Our target was the antitoxin Xre/MbcA/ParS-like toxin-binding domain-containing protein from the Terrabacteria group.

Target sequence: MNRLLEHTILAAHDPATGRFDASRLAKALNLTTKEMADILHRTPRGLLKNPDSQQLQSEMARIVQMIVQLRELLDGSMEYVRIWLRSPHPDLGGRTPLSYLIEGKPEVVEALIYAYEVGQPG

Starting minibinder: QELSEREEGYFLYLLIRARRYFRGKGKLSNSEIRERVKEEVFRAIESDEPVDFEEVIERLRRAA

Folding the sequences together gives this model.
């Protein structure tokens, strides 16, 4: 139930198969193909050839879960999510959360979101 | 057109921090926190001074 709701809210999945689709996820987050490919450790060409491959599913699910949690913190607004990802954050030394995802360090972004959800000082 | 995209990003940063600070305290609604944080961002832009988060929180606390 929660996974299907996450898919529907973000429109990140192919409804015929139920799998996450990297092109749909990139569109939902207003990311370029290159940015999404970097996040998923693929080349842009390889990503476009097989955007819903089974090997991408766990990493895309991780990203989708992070985004759904962030969206709830931002008044349910995907517009705010997109802006947040690209905005410099003092807690990240002026880097953007997106830059950490691109570098393959999603745990940095997850730690920020976790701190917001539990209300603990970072 | 109130805020540029960069300024909107900074607004969101302060908004989440303010909502985290007041979480569970019940004094300010989410809508009130949003409006007051937006006012603080406009104040900082007009004064051309950096936002001091602790001063923002103190002003929000007094308004509660």
């Amino acid at each position: 139930m929660n996974r299907l709701l996450e898919h529907t809210i973000l429109a990140a999945h192919d409804p015929a198969t139920g799998r996450f689709d990297a092109s749909r996820l990139a569109k939902a987050l207003n990311l370029t193909t290159k940015e999404m490919a970097d996040i998923l450790h693929r080349t842009p060409r390889g990503l476009l050839k097989n955007p819903d491959s089974q090997q991408l599913q766990s990493e895309m699910a991780r990203i989708v879960q992070m985004i759904v949690q962030l969206r709830e913190l931002l008044d349910g607004s995907m517009e705010y999510v997109r802006i947040w990802l690209r905005s410099p954050h003092p807690d990240l030394g002026g880097r953007t959360p997106l830059s950490y995802l691109i570098e393959g360090k999603p745990e940095v972004v997850e730690a920020l979101i976790y701190a917001y959800e539990v209300g603990q000082p970072g | 057109q109130e805020l540029s995209e960069r300024e909107e990003g900074y607004f969101l940063y302060l908004l989440i921090r303010a909502r985290r600070y007041f979480r569970g305290k019940g004094k300010l609604s989410n809508s009130e926190i949003r409006e007051r944080v937006k006012e603080e961002v406009f104040r900082a832009i007009e004064s051309d001074e950096p936002v001091d988060f602790e001063e923002v929180i103190e002003r929000l606390r007094r308004a509660a």

All the structures and binding effects here came from computation, and none from experiment.

The first candidate carried Y13N, in the binder's first helix, and computed binding went down. A large aromatic side chain had become a small polar one. Neither version could be placed reliably on the target, so there were no contacts to explain the loss, and the starting sequence remained the working design.

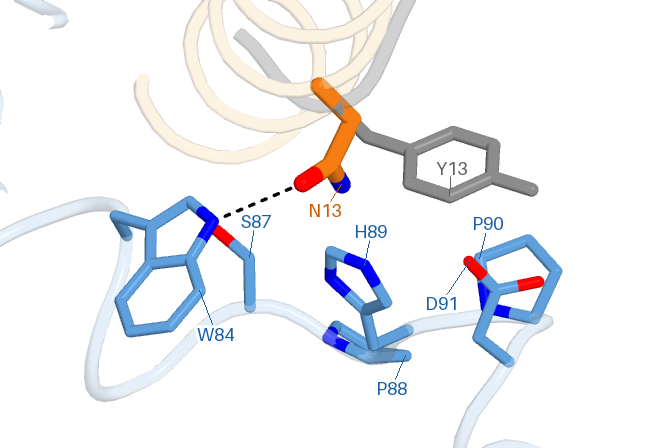
Y13N is shown with the old side chain in gray, the new one in orange, and target residues, including H89, P90 and D91, in blue. Here and below, any dashes link polar atoms that lie close in one sampled model; the discussion ignores those that don't recur across predictions.

Next came E8L, on the same helix, which was predicted to be deleterious. It exchanged a negative charge for a hydrophobic side chain, but the binder's placement was still uncertain, leaving the cause unknown.

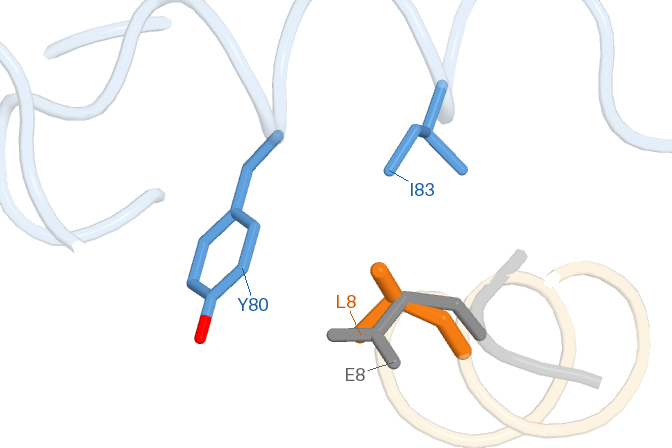
E8L is shown with target residues Y80 and I83.

With R20A, further along that helix, computed binding went up sharply. The binder now took a well-defined position, with A20 resting against the target's Y116 and forming a backbone-to-backbone hydrogen bond with its Q120. Two backbones must come close to make such a bond, so alanine probably allowed an approach that the long, charged arginine had hindered. This candidate became the working design.

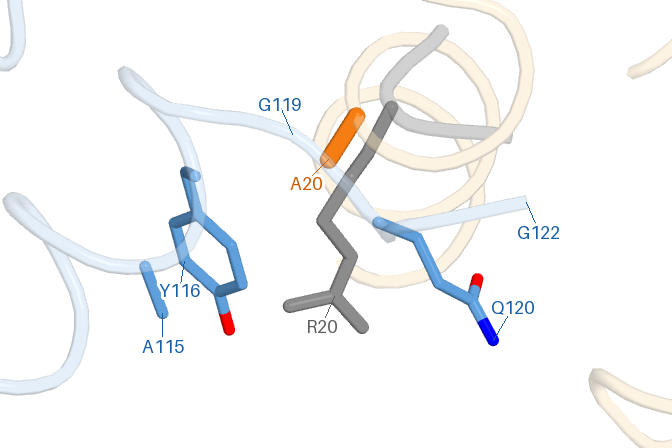
R20A is shown with target residues including Y116, G119 and Q120.

V51I, in a binder loop, was then added, and computed binding went down. Neither valine nor the slightly larger isoleucine kept up any contact with the target. Elsewhere the binder's R23 came to lie against the target's E117, which did not explain the decline. The edit was dropped.

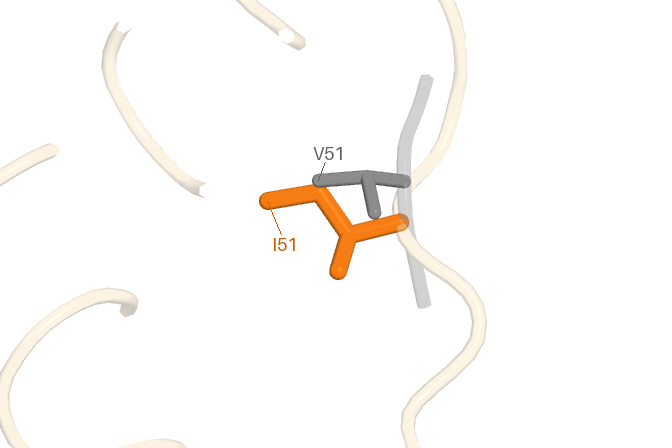
V51I is shown with no target residue near enough to be drawn.

The next candidate combined L15F, A20M and Y21Q in the first helix and was predicted to be strongly deleterious. Where L15 had only grazed the target's D75, phenylalanine lay against L74, D75 and Y80. M20 kept the target's Y116 and reached L73, but lost the backbone bond to Q120, and Q21 gave up the tyrosine's faint touch on Q120. The binder's R19 also traded its salt bridge to D75 for other contacts, and its R23 lost a hydrogen bond to the Y116 backbone. Added bulk may have displaced these polar links, although no single edit could be blamed.

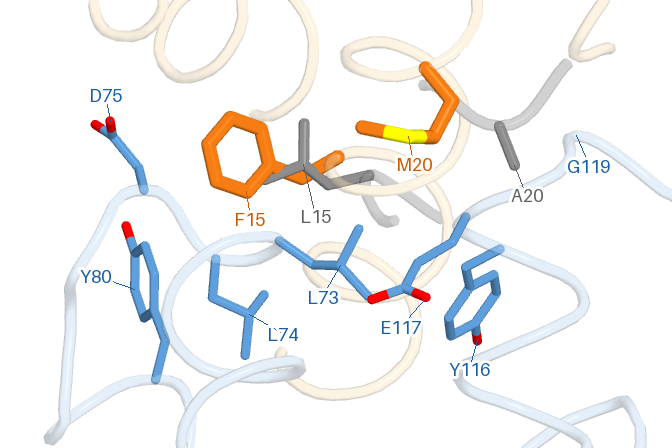
A20M and L15F are shown with target residues including L73, D75, Y80 and Y116.

Y13V, tried alone, was predicted to be neutral. The tyrosine had lain across the target's H89, P90 and D91 and hydrogen-bonded to D91, whereas valine reached only H89. Those extra contacts apparently added little on balance, a reminder that a residue can touch a lot without being essential. The working design kept Y13.

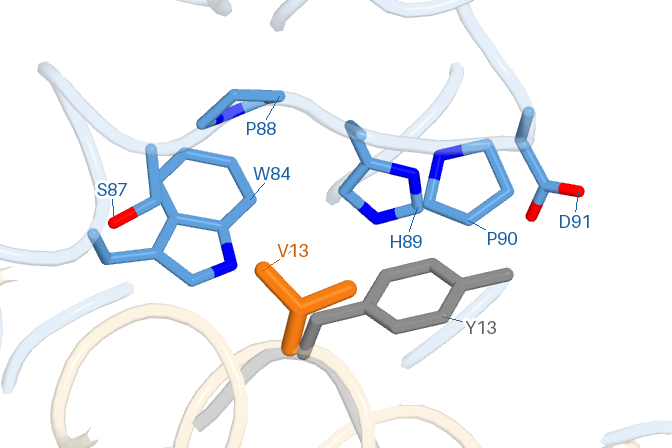
Y13V is shown with target residues including H89, P90 and D91.

One helical turn along, R17H sent computed binding far down. Arginine had formed a salt bridge with the target's D91 and leaned on its Y116. Histidine kept the Y116 contact but offered D91 only a hydrogen bond. Since histidine is shorter and mostly uncharged, the result suggested that this aspartate was better served by a long, positive partner.

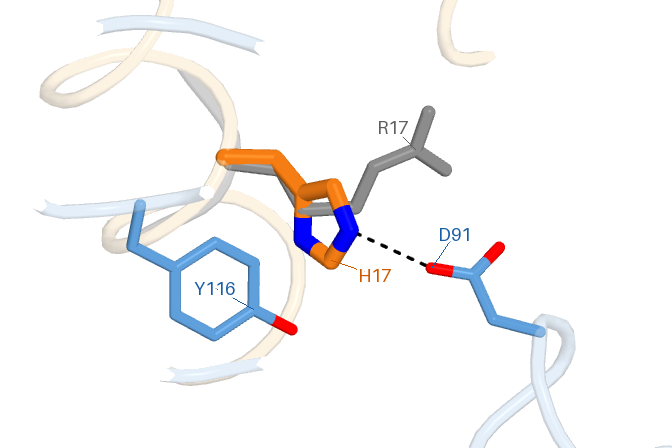
R17H is shown with target residues D91 and Y116.

E8M, L12W and Y13W came together, and computed binding went down steeply. In the working design, E8 had touched the target's I83, L12 its Y80 and I83, and Y13 its loop from H89 to D91. Afterward, the binder had no dependable placement at all. Two tryptophans may have been too bulky for this face of the helix, but the edits were not tested separately.

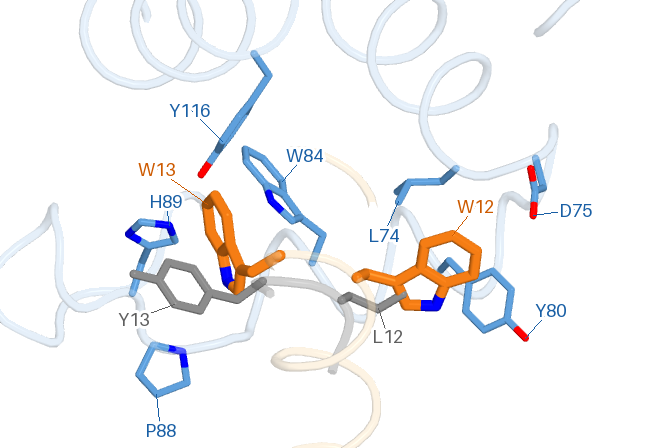
Y13W and L12W are shown with target residues including Y80, W84 and H89.

Another combination, E8L, L12E and I16L, was predicted to be highly deleterious. L8 still met the target's I83, and L16 added W84 to the isoleucine's contacts with L73, L74 and Y116. E12 sat among the target's L74, Y80, I83 and W84, hydrogen-bonding to the W84 backbone. Burying a charge in such hydrophobic surroundings is usually costly, which made L12E the likeliest culprit, though not a proven one.

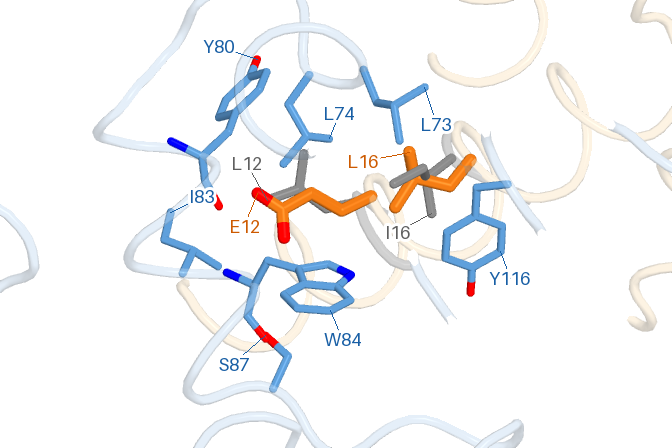
L12E and I16L are shown with target residues including L74, Y80, I83 and W84.

With R19I, also in the first helix, computed binding went a long way down. The arginine had made a hydrogen bond to the backbone of the target's L73 and a salt bridge with its D75. An isoleucine side chain can do neither, and the binder no longer settled into a clear position, suggesting that R19 had been an anchor.

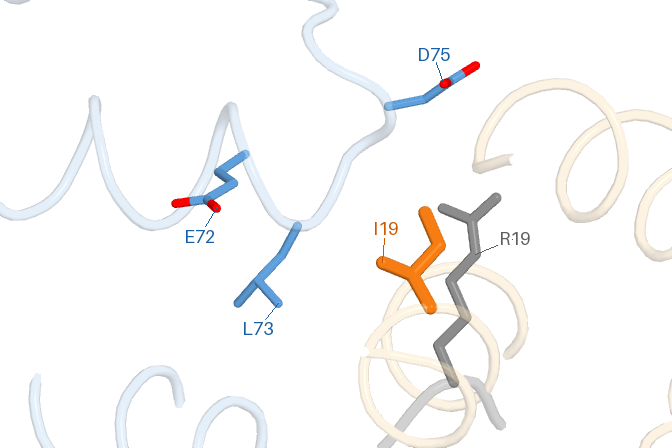
R19I is shown with target residues E72, L73 and D75.

I16L, R23K and R34K were then combined and predicted to be beneficial. L16 again reached the target's W84 while keeping L73, L74 and Y116. In a binder loop, K23 lay along the target's E117, V118 and G119, giving up arginine's hydrogen bonds to the Y116 and E117 backbones. In the second helix, K34 retained the salt bridge with the target's D75 and the packing against Y80, but not the hydrogen bond to Y80. The binder's R17 also came off Y116. Leucine may have filled the hydrophobic patch better, but the gain belonged to the set, and all three edits entered the working design.

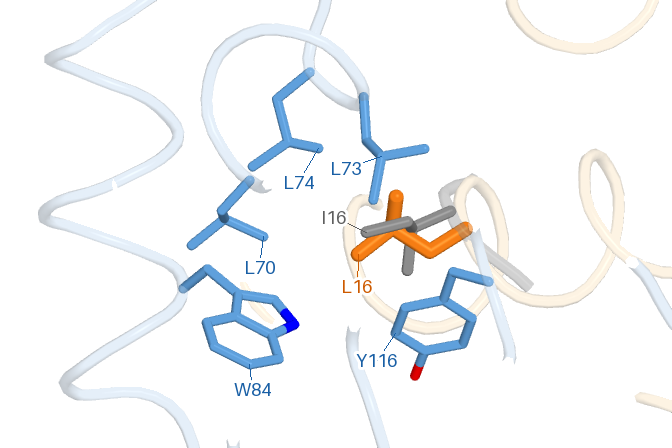
I16L is shown with target residues L70, L73, L74, W84 and Y116.

On this new background, Y10R left computed binding about level. The first-helix tyrosine had rested on the target's P90, which arginine only brushed, while the binder's K25 picked up a contact with the target's G122. Close packing on P90 seemed dispensable here, and the edit was not kept.

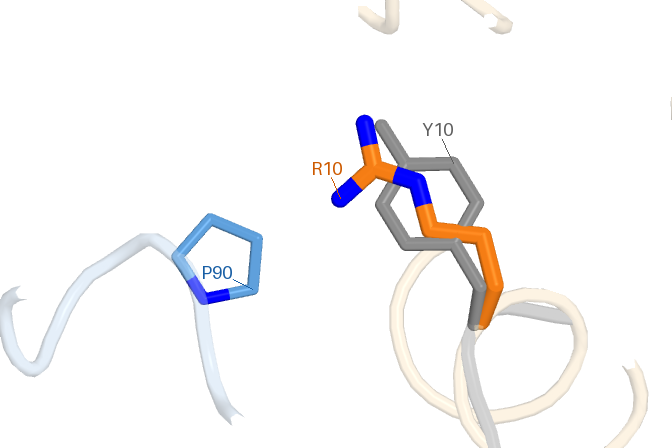
Y10R is shown with target residue P90.

A candidate with R6E, E8L and V51I was predicted to be neutral. Binder position 6 lost a marginal contact with the target's P88, L8 met Y80 and I83 as glutamate had, and position 51 stayed off the interface. The salt bridge from the binder's R17 to D91 also disappeared without a net penalty, so losing that bridge may not have been the whole story of R17H. The working design stayed as it was.

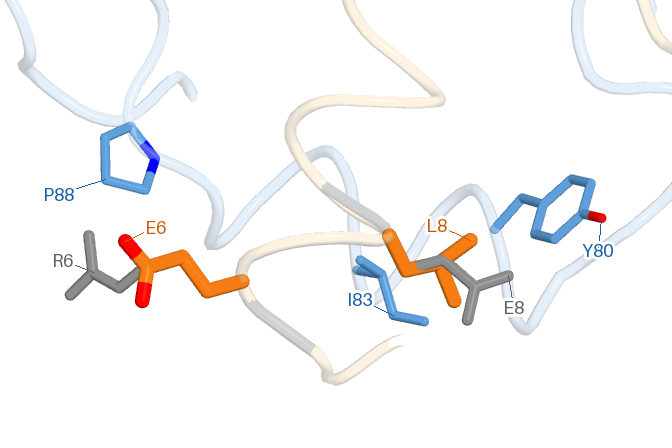
E8L and R6E are shown with target residues Y80, I83 and P88.

E8L on its own left computed binding essentially unchanged. Both side chains lay against the target's Y80 and I83, so glutamate's short hydrocarbon stretch perhaps already supplied enough packing. The edit was not adopted. It had been predicted to be deleterious in the starting design, so its effect depended on the background.

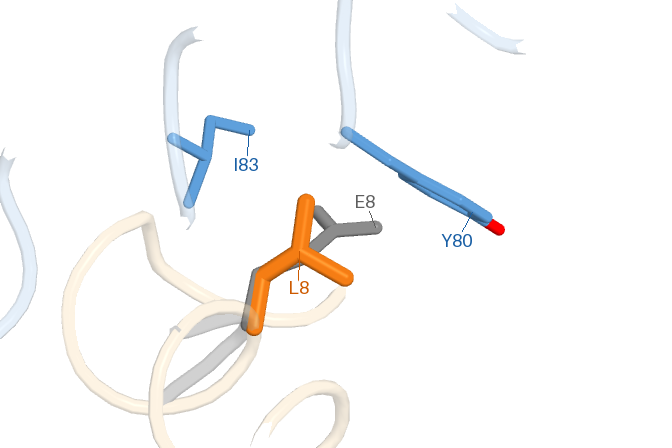
E8L is shown beside target residues Y80 and I83.

R19H followed, and computed binding went down sharply. Histidine only skimmed the target's L73, making neither the backbone hydrogen bond nor the D75 salt bridge. Contacts shifted elsewhere too, with the binder's E5 leaving I83 and its R17 losing the bridge to D91. Polarity alone was apparently no substitute for arginine's reach and charge.

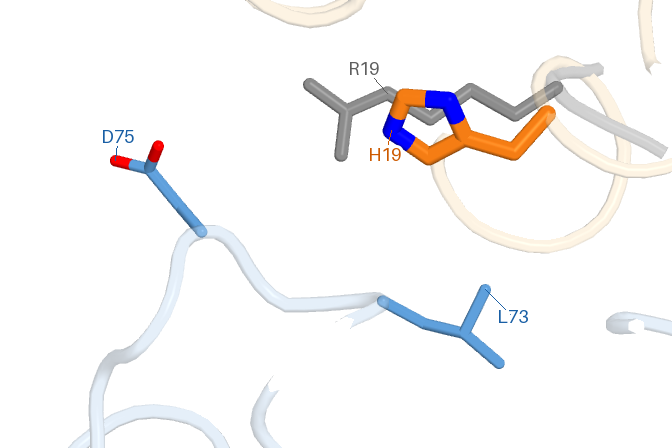
R19H is shown with target residues L73 and D75.

Together, E8L, R19W and R62A were predicted to be strongly deleterious. Tryptophan covered the target's L73, L74 and D75 without either of arginine's polar bonds, and the binder's R17 again lost its salt bridge. L8 kept only the target's I83, and position 62, in the third helix, had no lasting contact before or after. Given the earlier single edits, R19W was the most plausible cause.

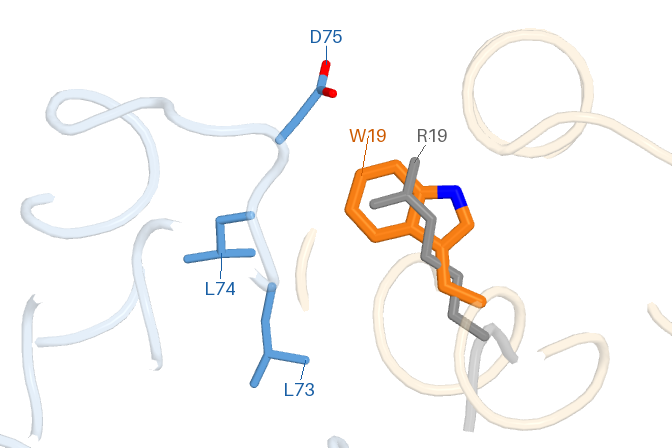
R19W is shown with target residues L73, L74 and D75.

With Y13W, L16Y and A20Q, computed binding went far down. The original residues had engaged the target's loop around P90, its hydrophobic patch around W84, and its Y116 and Q120, respectively. With all three enlarged, the binder could no longer be placed with confidence. Crowding was a reasonable explanation, though it could not be traced to one position.

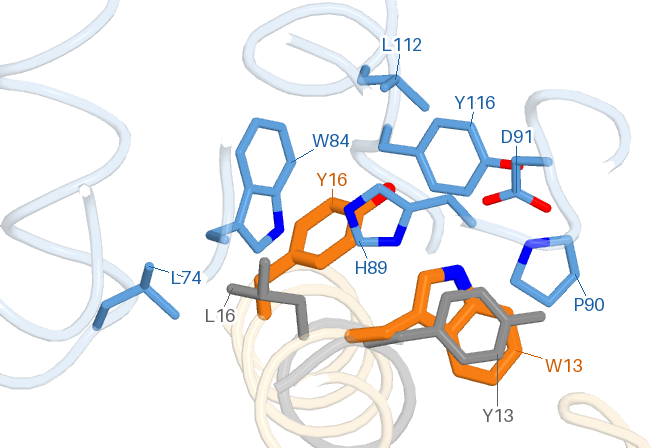
L16Y and Y13W are shown with target residues including L74, W84, H89 and Y116.

G9Y, in the first helix, was predicted to be deleterious. Glycine had scarcely reached the target's I83 and S87, whereas tyrosine pressed against both and against P88. The binder's F11 gained a contact with the target's Y80, but its E5 lost I83 and its E8 lost Y80. The ring may have nudged this end of the helix out of position, and glycine was retained.

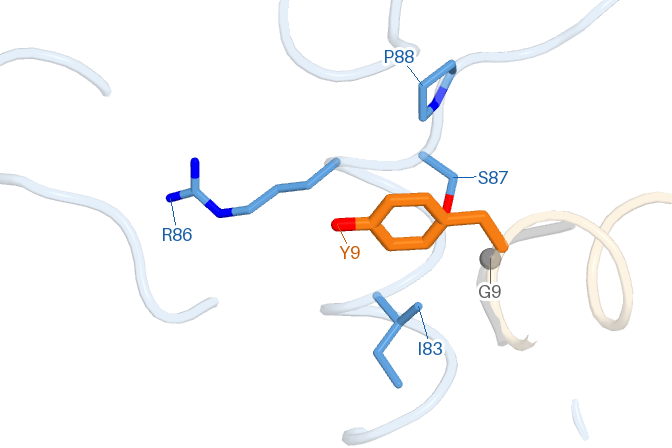
G9Y is shown with target residues I83, R86, S87 and P88.

The best design overall therefore carried R20A, I16L, R23K and R34K. Its interface was confidently modelled, and its computed binding was far above that of the start.

Final sequence: QELSEREEGYFLYLLLRARAYFKGKGKLSNSEIKERVKEEVFRAIESDEPVDFEEVIERLRRAA

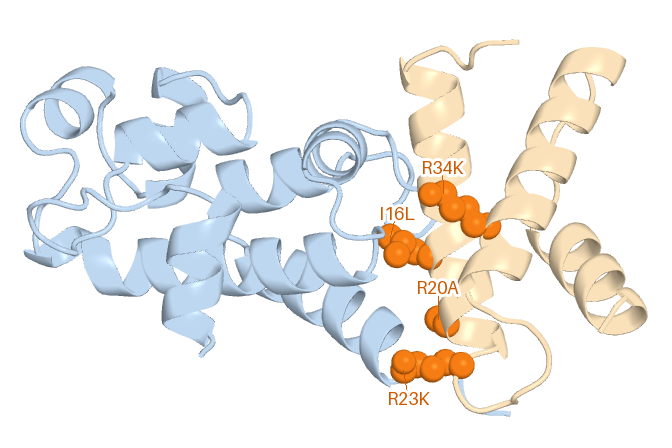
The whole final complex is shown with the target in pale blue, the binder in pale orange, and the side chains that differ from the start as orange spheres.

So what did this target want from a binder? The predictions favored one closely fitted helix carrying most of the interface. At binder position 20 they favored a small side chain, with alanine against the target's Y116 and a backbone bond to Q120. They favored arginines at 19 and 17, facing the target's D75 and D91, and every candidate that replaced either fared far worse. Leucines at 12 and 16 suited the target's hydrophobic surface of L73, L74, Y80, I83, W84 and Y116, supported by lysines at 23, near E117, and 34, near D75, although the evidence for these four came only from combined edits.

Once the binder had a defined position, the predictions tolerated leucine at 8, arginine at 10 and valine at 13 without rewarding them. They disfavored tyrosine in place of glycine at 9, along with combinations that buried a negative charge at 12 or put larger side chains at 12, 13, 16 or 20. Above all, they argued against gaining extra packing at the expense of the arginine anchors or the close backbone approach.